# Editing a minibinder against a phosphatidylethanolamine-binding protein

A proline flanked by two more prolines marks this site on the phosphatidylethanolamine-binding protein of *Pectinophora gossypiella*. Their rings offer nonpolar surface and stiffen the surrounding loop, whose backbone carbonyls can accept hydrogen bonds.

Target sequence: MCLLVIYGEDSEVELGNSFEITDTLSPPKVTWDGDEDSLYTLIMTGPDVPFPQQPRPSQILHWLIGNIEGNDLDSGDVIAPYLQPLPPPTSDPLRYTLLVYKQNDVENFTELSTLKRKGFKIADFAEKHNLDGPVFGNFFLASTVKAIF

Starting binder, 79 residues: HEEEEEEEEFQKLKKKVVKILRNQVKKLVKILADEDDKDADKLYELIKEMAKTNDFEEFKELLKKISEIYEKIMKKLAQ

The binder meets this loop, Pro87 to Pro89, and its surroundings with helices 1 and 3. All structures here are models, and each outcome reflects a computed assessment of the interface, with no affinity measured. Each trial is compared with the parent sequence, the best design up to that point.

## Trial 1: Ala78 to Leu

Changing Ala78 to Leu, at the end of helix 3, is predicted to improve binding. Alanine only grazes the target's Gln54 and Ser58. Leucine reaches Pro47, Phe51, Gln59 and Ile60, and its backbone hydrogen-bonds to Ser58. The larger side chain probably covers a mostly nonpolar patch that a methyl group leaves exposed. Leu78 enters the parent sequence.

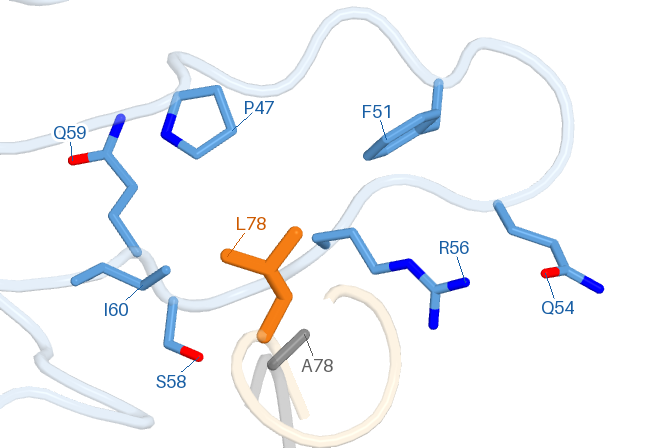
Ala78 to Leu near target Pro47, Phe51, Ser58 and Ile60, with the old side chain gray, the new one orange and target residues blue. Only one of the repeated predictions is pictured each time, with dashes for its possible hydrogen bonds; the description keeps to bonds found in a majority of the models.

## Trial 2: Asn23 to Tyr, Lys75 to Gln

With Asn23 to Tyr in helix 1 and Lys75 to Gln in helix 3, the binder underperforms in silico. Both positions gain contact: Tyr23 lies against the target's Gln84, which asparagine only brushed, and Gln75 meets Phe51. However, binder Lys27 loses its hydrogen bond to Gln84, and binder Ile20 leaves Thr22. These losses may outweigh the gains, and both edits are dropped.

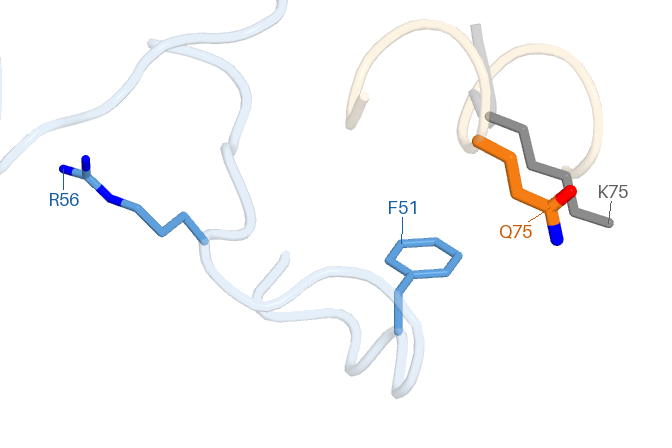
Lys75 to Gln, with target Phe51 and Arg56.

## Trial 3: Gln24 to Phe, Lys27 to Asp

The helix 1 edits Gln24 to Phe and Lys27 to Asp rank far worse, leaving no reliable model of the complex. In the parent sequence, Gln24 hydrogen-bonds to the target's Thr144 and Pro87 backbone, while Lys27 lies along Leu83 and Leu86 and bonds to Gln84. Phenylalanine's ring cannot make such bonds, and aspartate puts a short, charged side chain beside the leucines. Either could be responsible, and neither is kept.

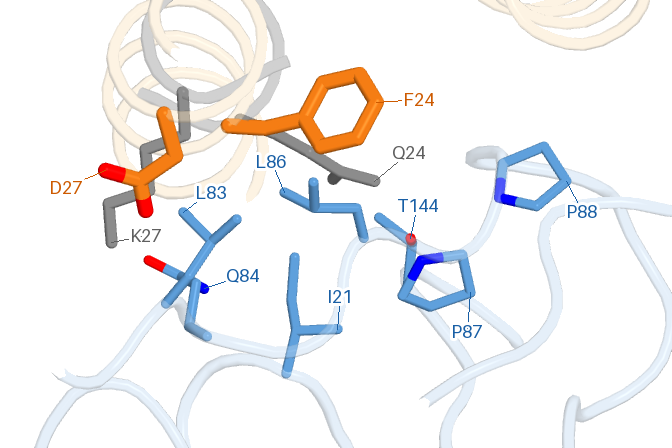
Gln24 to Phe and Lys27 to Asp, with target Gln84, Leu86, Pro87 and Thr144.

## Trial 4: Lys27 to Tyr, Leu32 to Tyr, Leu78 to Phe

Together, Lys27 to Tyr, Leu32 to Tyr and Leu78 to Phe are predicted to impair binding severely. The binder cannot be placed with confidence, so the new contacts are unknown. Rings replace the lysine beside target Leu83 and Leu86, the leucine whose backbone bonds to Lys118, and the leucine against Phe51. Crowding at any of these sites is plausible. The parent sequence stands.

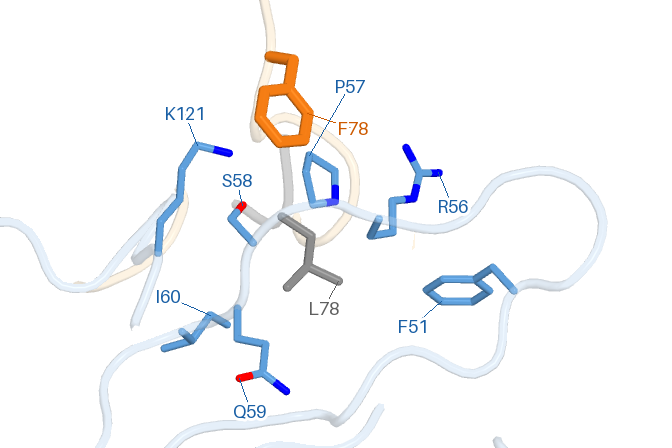
Leu78 to Phe, overlaid on the parent's pose, with target Phe51, Ser58, Gln59 and Ile60.

## Trial 5: Leu21 to Ile, Lys27 to Leu, Lys64 to Phe

A variant carrying Leu21 to Ile, Lys27 to Leu and Lys64 to Phe outperforms the parent sequence in silico. Ile21 stays on the target's Pro89. Leu27 gives up lysine's hydrogen bond but nestles against Leu83, Gln84 and Leu86, and binder Asn23 now bonds to Gln84 instead. In helix 3, Phe64 reaches Thr90, where lysine had no lasting contact.

Elsewhere, binder Val17 meets Val145 and Ser67 gains a bond to the Thr90 backbone, while Met74 leaves Ile60 and Leu78 leaves Pro47. Better nonpolar coverage, with Gln84 still paired, may explain the gain, but no single edit can claim it. All three are carried forward.

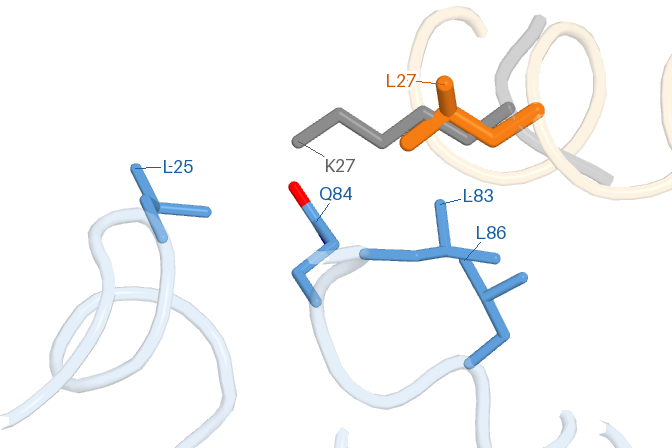
Lys27 to Leu, with target Leu83, Gln84 and Leu86.

## Trial 6: Asn23 to Ser, Gln24 to Tyr, Lys60 to Leu

Combining Asn23 to Ser, Gln24 to Tyr and Lys60 to Leu gives a design predicted to bind far worse, with no trustworthy pose. The edits replace the binder's hydrogen-bonding partners for target Gln84, Pro87 and Thr144, along with a helix 3 lysine resting on Phe149. As in trial 3, a ring at position 24 accompanies a large drop. This suggests that the site needs glutamine's slim amide, although neither trial isolates it. The edits are discarded.

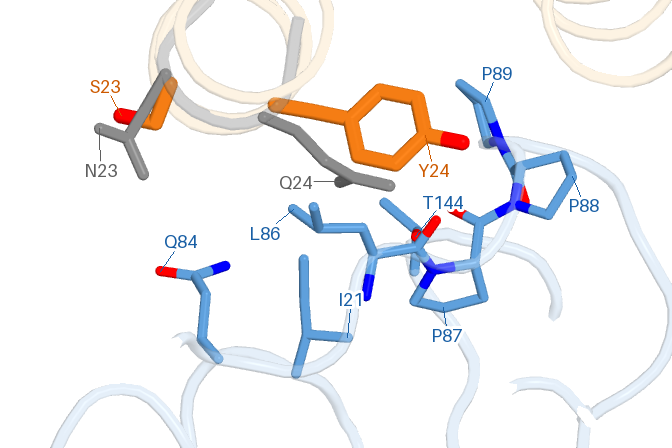
Gln24 to Tyr and Asn23 to Ser, overlaid on the parent's pose, with target Gln84, Pro87 and Thr144.

## Trial 7: Ile20 to Leu

Ile20 to Leu, in helix 1, leaves predicted binding about the same. Isoleucine touches the target's Thr22, and leucine extends to Ile21 and Thr144 as well. The added contacts bring no evident benefit, so either isomer seems to serve. Ile20 stays.

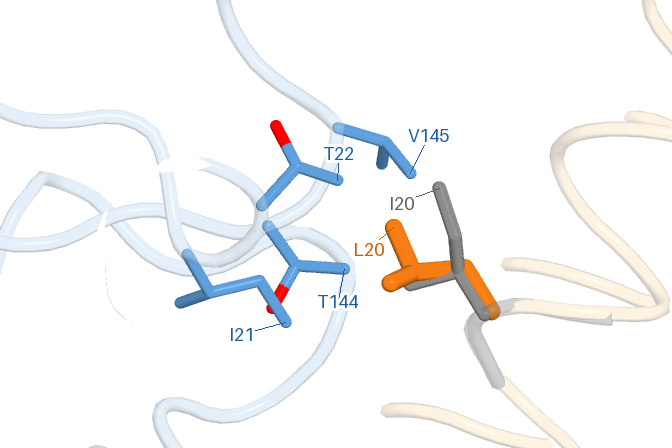
Ile20 to Leu, with target Ile21, Thr22 and Thr144.

## Trial 8: Ile21 to Val, Leu28 to Ile, Glu71 to Leu

The set Ile21 to Val, Leu28 to Ile and Glu71 to Leu ranks level with the parent sequence. Valine still reaches the target's Pro89, and position 28 only skims Leu86 with either residue. In helix 3, Leu71 makes less contact with Pro88 than glutamate does. Binder Leu78 gains Phe51, while Ile31 loses Lys118. Glutamate's charge appears dispensable in this combination, but none of the edits is adopted.

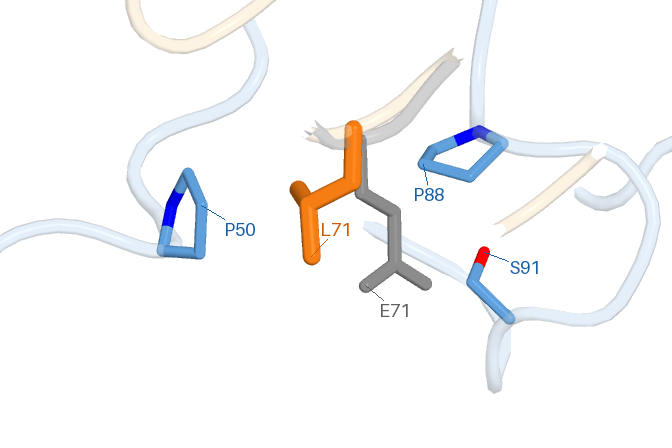
Glu71 to Leu, with target Pro50, Pro88 and Ser91.

## Trial 9: Tyr70 to Met, Glu71 to Asp

Tyr70 to Met with Glu71 to Asp, neighbors in helix 3, is predicted to bind worse. Tyr70 spans the target's Leu86 through Pro89 and hydrogen-bonds to the Leu86 backbone. Methionine retains only Pro88 and Pro89, and Asp71 scarcely reaches Pro88. Other contacts shift too, including the loss of binder Lys60 from Phe149.

Aromatic rings stack well on prolines. Since weaker contact at position 71 was tolerated in trial 8, losing tyrosine is the likelier cause, though aspartate may contribute. Both edits are set aside.

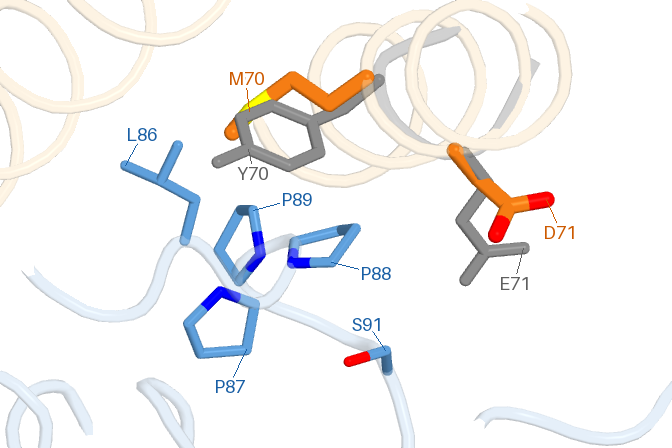
Tyr70 to Met and Glu71 to Asp, with target Leu86, Pro87, Pro88 and Pro89.

## Trial 10: Leu27 to Gln, Phe56 to Arg, Leu63 to Ile

Little changes in silico with Leu27 to Gln, Phe56 to Arg and Leu63 to Ile. Gln27 keeps the target's Leu83 and Leu86 but not Gln84. In helix 3, Ile63 trades Thr90 for Ile148, and Arg56 gives up phenylalanine's contact with Phe149. Binder Lys60 also leaves Phe149 and Val17 leaves Val145, while Leu78 gains Phe51. The contacts do not explain why these losses cost so little. The parent sequence is retained.

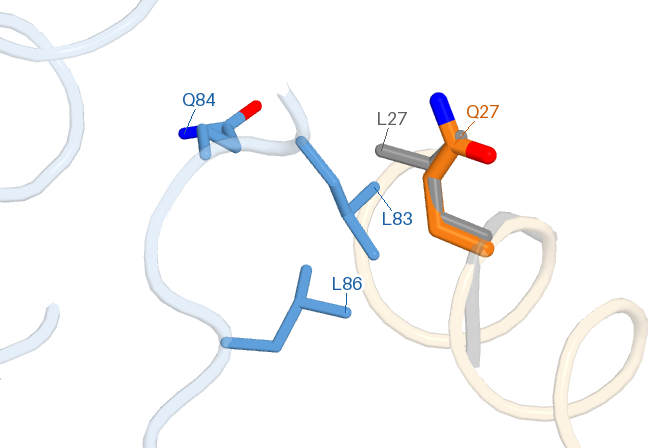
Leu27 to Gln, with target Leu83, Gln84 and Leu86.

## Trial 11: Met74 to Val

Shortening Met74 to Val, late in helix 3, makes no clear difference to predicted binding. Methionine lies against the target's Pro47 and Pro88, whereas valine meets Val49 and Pro50, and binder Leu78 picks up target Arg56. One nonpolar patch apparently substitutes for another. Met74 remains.

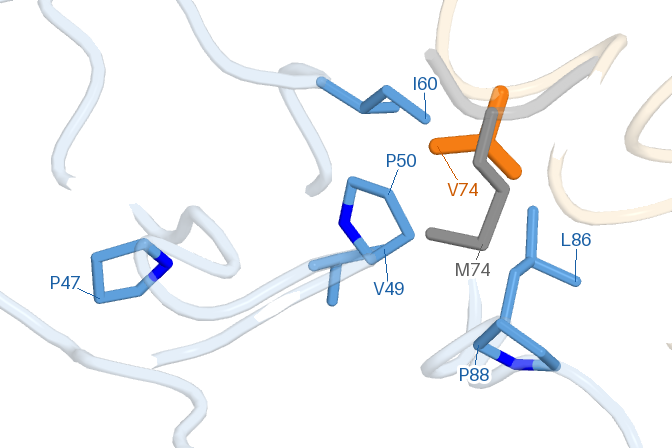
Met74 to Val, with target Pro47, Val49, Pro50 and Pro88.

## Trial 12: Glu71 to Pro

On its own, Glu71 to Pro ranks far worse, and no dependable complex emerges. Glutamate rests on the target's Pro88, but trial 8 suggests that this contact matters little. The backbone is the more likely problem. Proline lacks the amide hydrogen needed within a helix and could kink helix 3 right beside binder Tyr70. The edit is rejected.

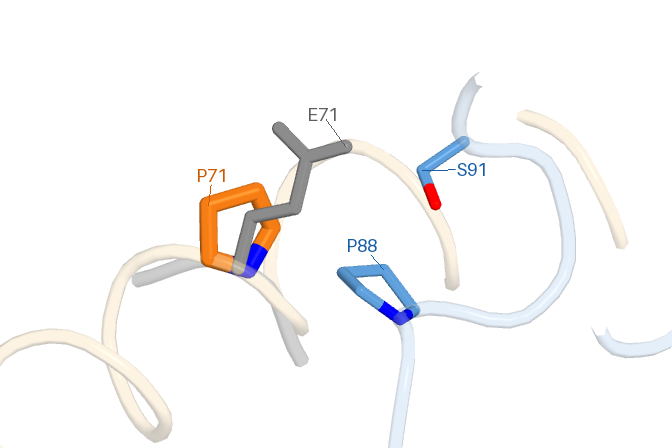
Glu71 to Pro, overlaid on the parent's pose, with target Pro88 and Ser91.

## Trial 13: Leu27 to Val, Ser67 to Glu

The pair Leu27 to Val and Ser67 to Glu underperforms by a wide margin in silico, and the binder's placement becomes uncertain. In the parent sequence, Ser67 of helix 3 sits against the target's Pro89 and Thr90, hydrogen-bonding to the threonine's side chain and backbone. Glutamate may be too large for this space and would bring a charge into it. Valine may also fall short of target Leu83 and Leu86. The effects cannot be separated, and neither edit is kept.

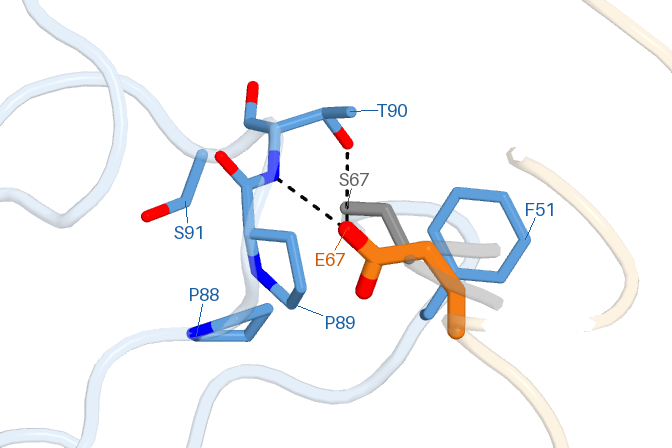
Ser67 to Glu, with target Pro88, Pro89, Thr90 and Ser91.

## Trial 14: Ile66 to Gln

Replacing Ile66 with Gln in helix 3 ranks about the same. Both residues make only glancing contact with the target's Pro89, although binder Leu78 gains Phe51 in the variant. Position 66 seems too peripheral for its polarity to matter much. Ile66 is retained.

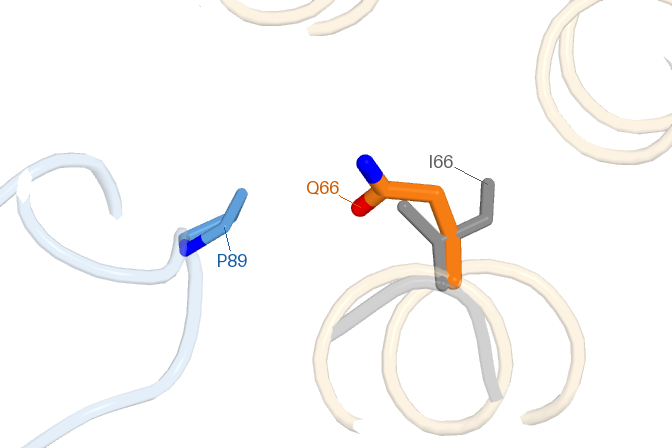
Ile66 to Gln, with target Pro89.

## Trial 15: Asn23 to Arg, Leu63 to Val

With Asn23 to Arg and Leu63 to Val, the design is predicted to bind better. Arginine preserves the hydrogen bond to the target's Gln84, and its long side chain also lies against Gln84 and Leu25. Position 63 exchanges Thr90 for Phe149, which binder Phe59 now touches too, and Leu78 gains Phe51. Arginine's reach, closer packing around Phe149, or both could account for the gain. Both edits join the parent sequence.

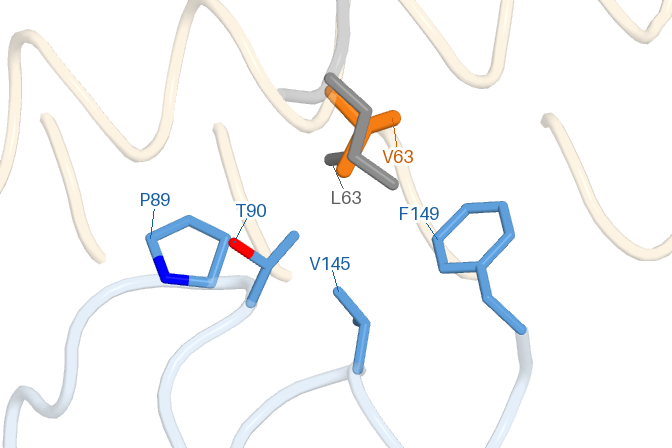
Leu63 to Val, with target Pro89, Thr90, Val145 and Phe149.

## Trial 16: Leu77 to Val

Leu77 to Val, near the end of helix 3, has no appreciable effect on predicted binding. Valine keeps the contacts with target Ile60 and Lys118 but loses the backbone hydrogen bond to Gly119. Binder Leu32 gains Ile60, Leu83 and Arg117, while Gln24 loses Thr144 and Arg23 no longer lies against Gln84. The gains and losses may cancel. Leu77 stays.

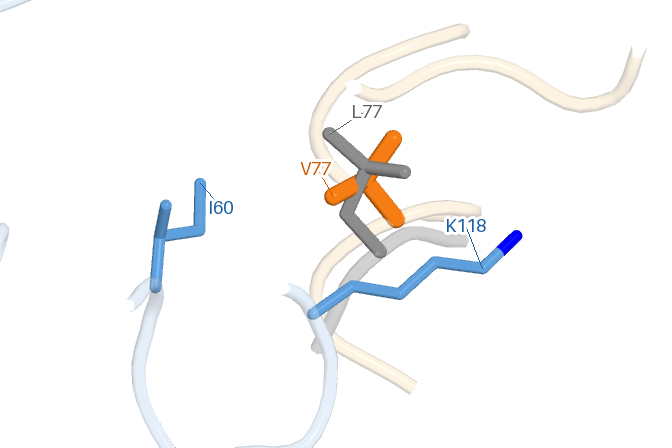
Leu77 to Val, with target Ile60 and Lys118.

## The final design

The best design comes from trial 15 and carries Ile21, Arg23, Leu27, Val63, Phe64 and Leu78. It ranks far better than the starting binder, and its interface is predicted with confidence.

Final sequence: HEEEEEEEEFQKLKKKVVKIIRRQVKLLVKILADEDDKDADKLYELIKEMAKTNDFEEFKELVFKISEIYEKIMKKLLQ

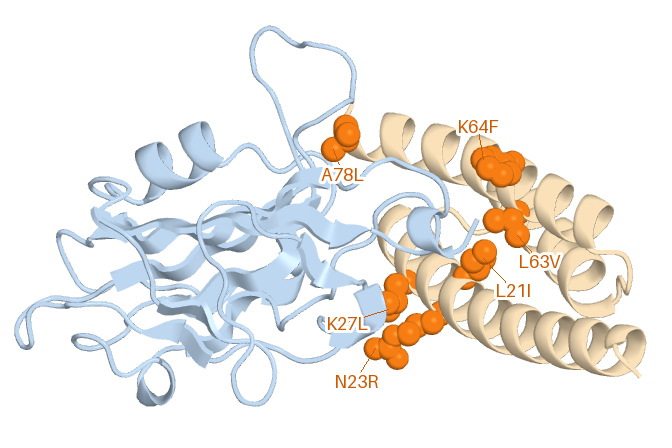
The whole final complex, with the target pale blue, the binder pale orange and side chains that differ from the start as orange spheres.

## What this target wants from a binder

At the proline loop, the predictions favor tyrosine at binder position 70 to cover the rings, a small hydroxyl at 67 for target Thr90, and glutamine at 24 for Thr144 and the Pro87 backbone. This evidence comes from combined edits, so each assignment is an inference.

Around that center, the models favor nonpolar coverage. Leucine at binder position 78, beside target Phe51, is the only improvement isolated by a single edit. Leu27 against target Leu83 and Leu86, Phe64 on Thr90, Val63 on Phe149 and Arg23 bonding to Gln84 all belong to favorable combinations. Binder positions 20, 21, 74 and 77 accept other aliphatic residues, and 66 accepts glutamine.

The predictions argue most directly against proline at binder position 71, within helix 3. They also caution against rings at 24, glutamate at 67, losing Tyr70, and the combinations that put aspartate, tyrosine or valine at 27.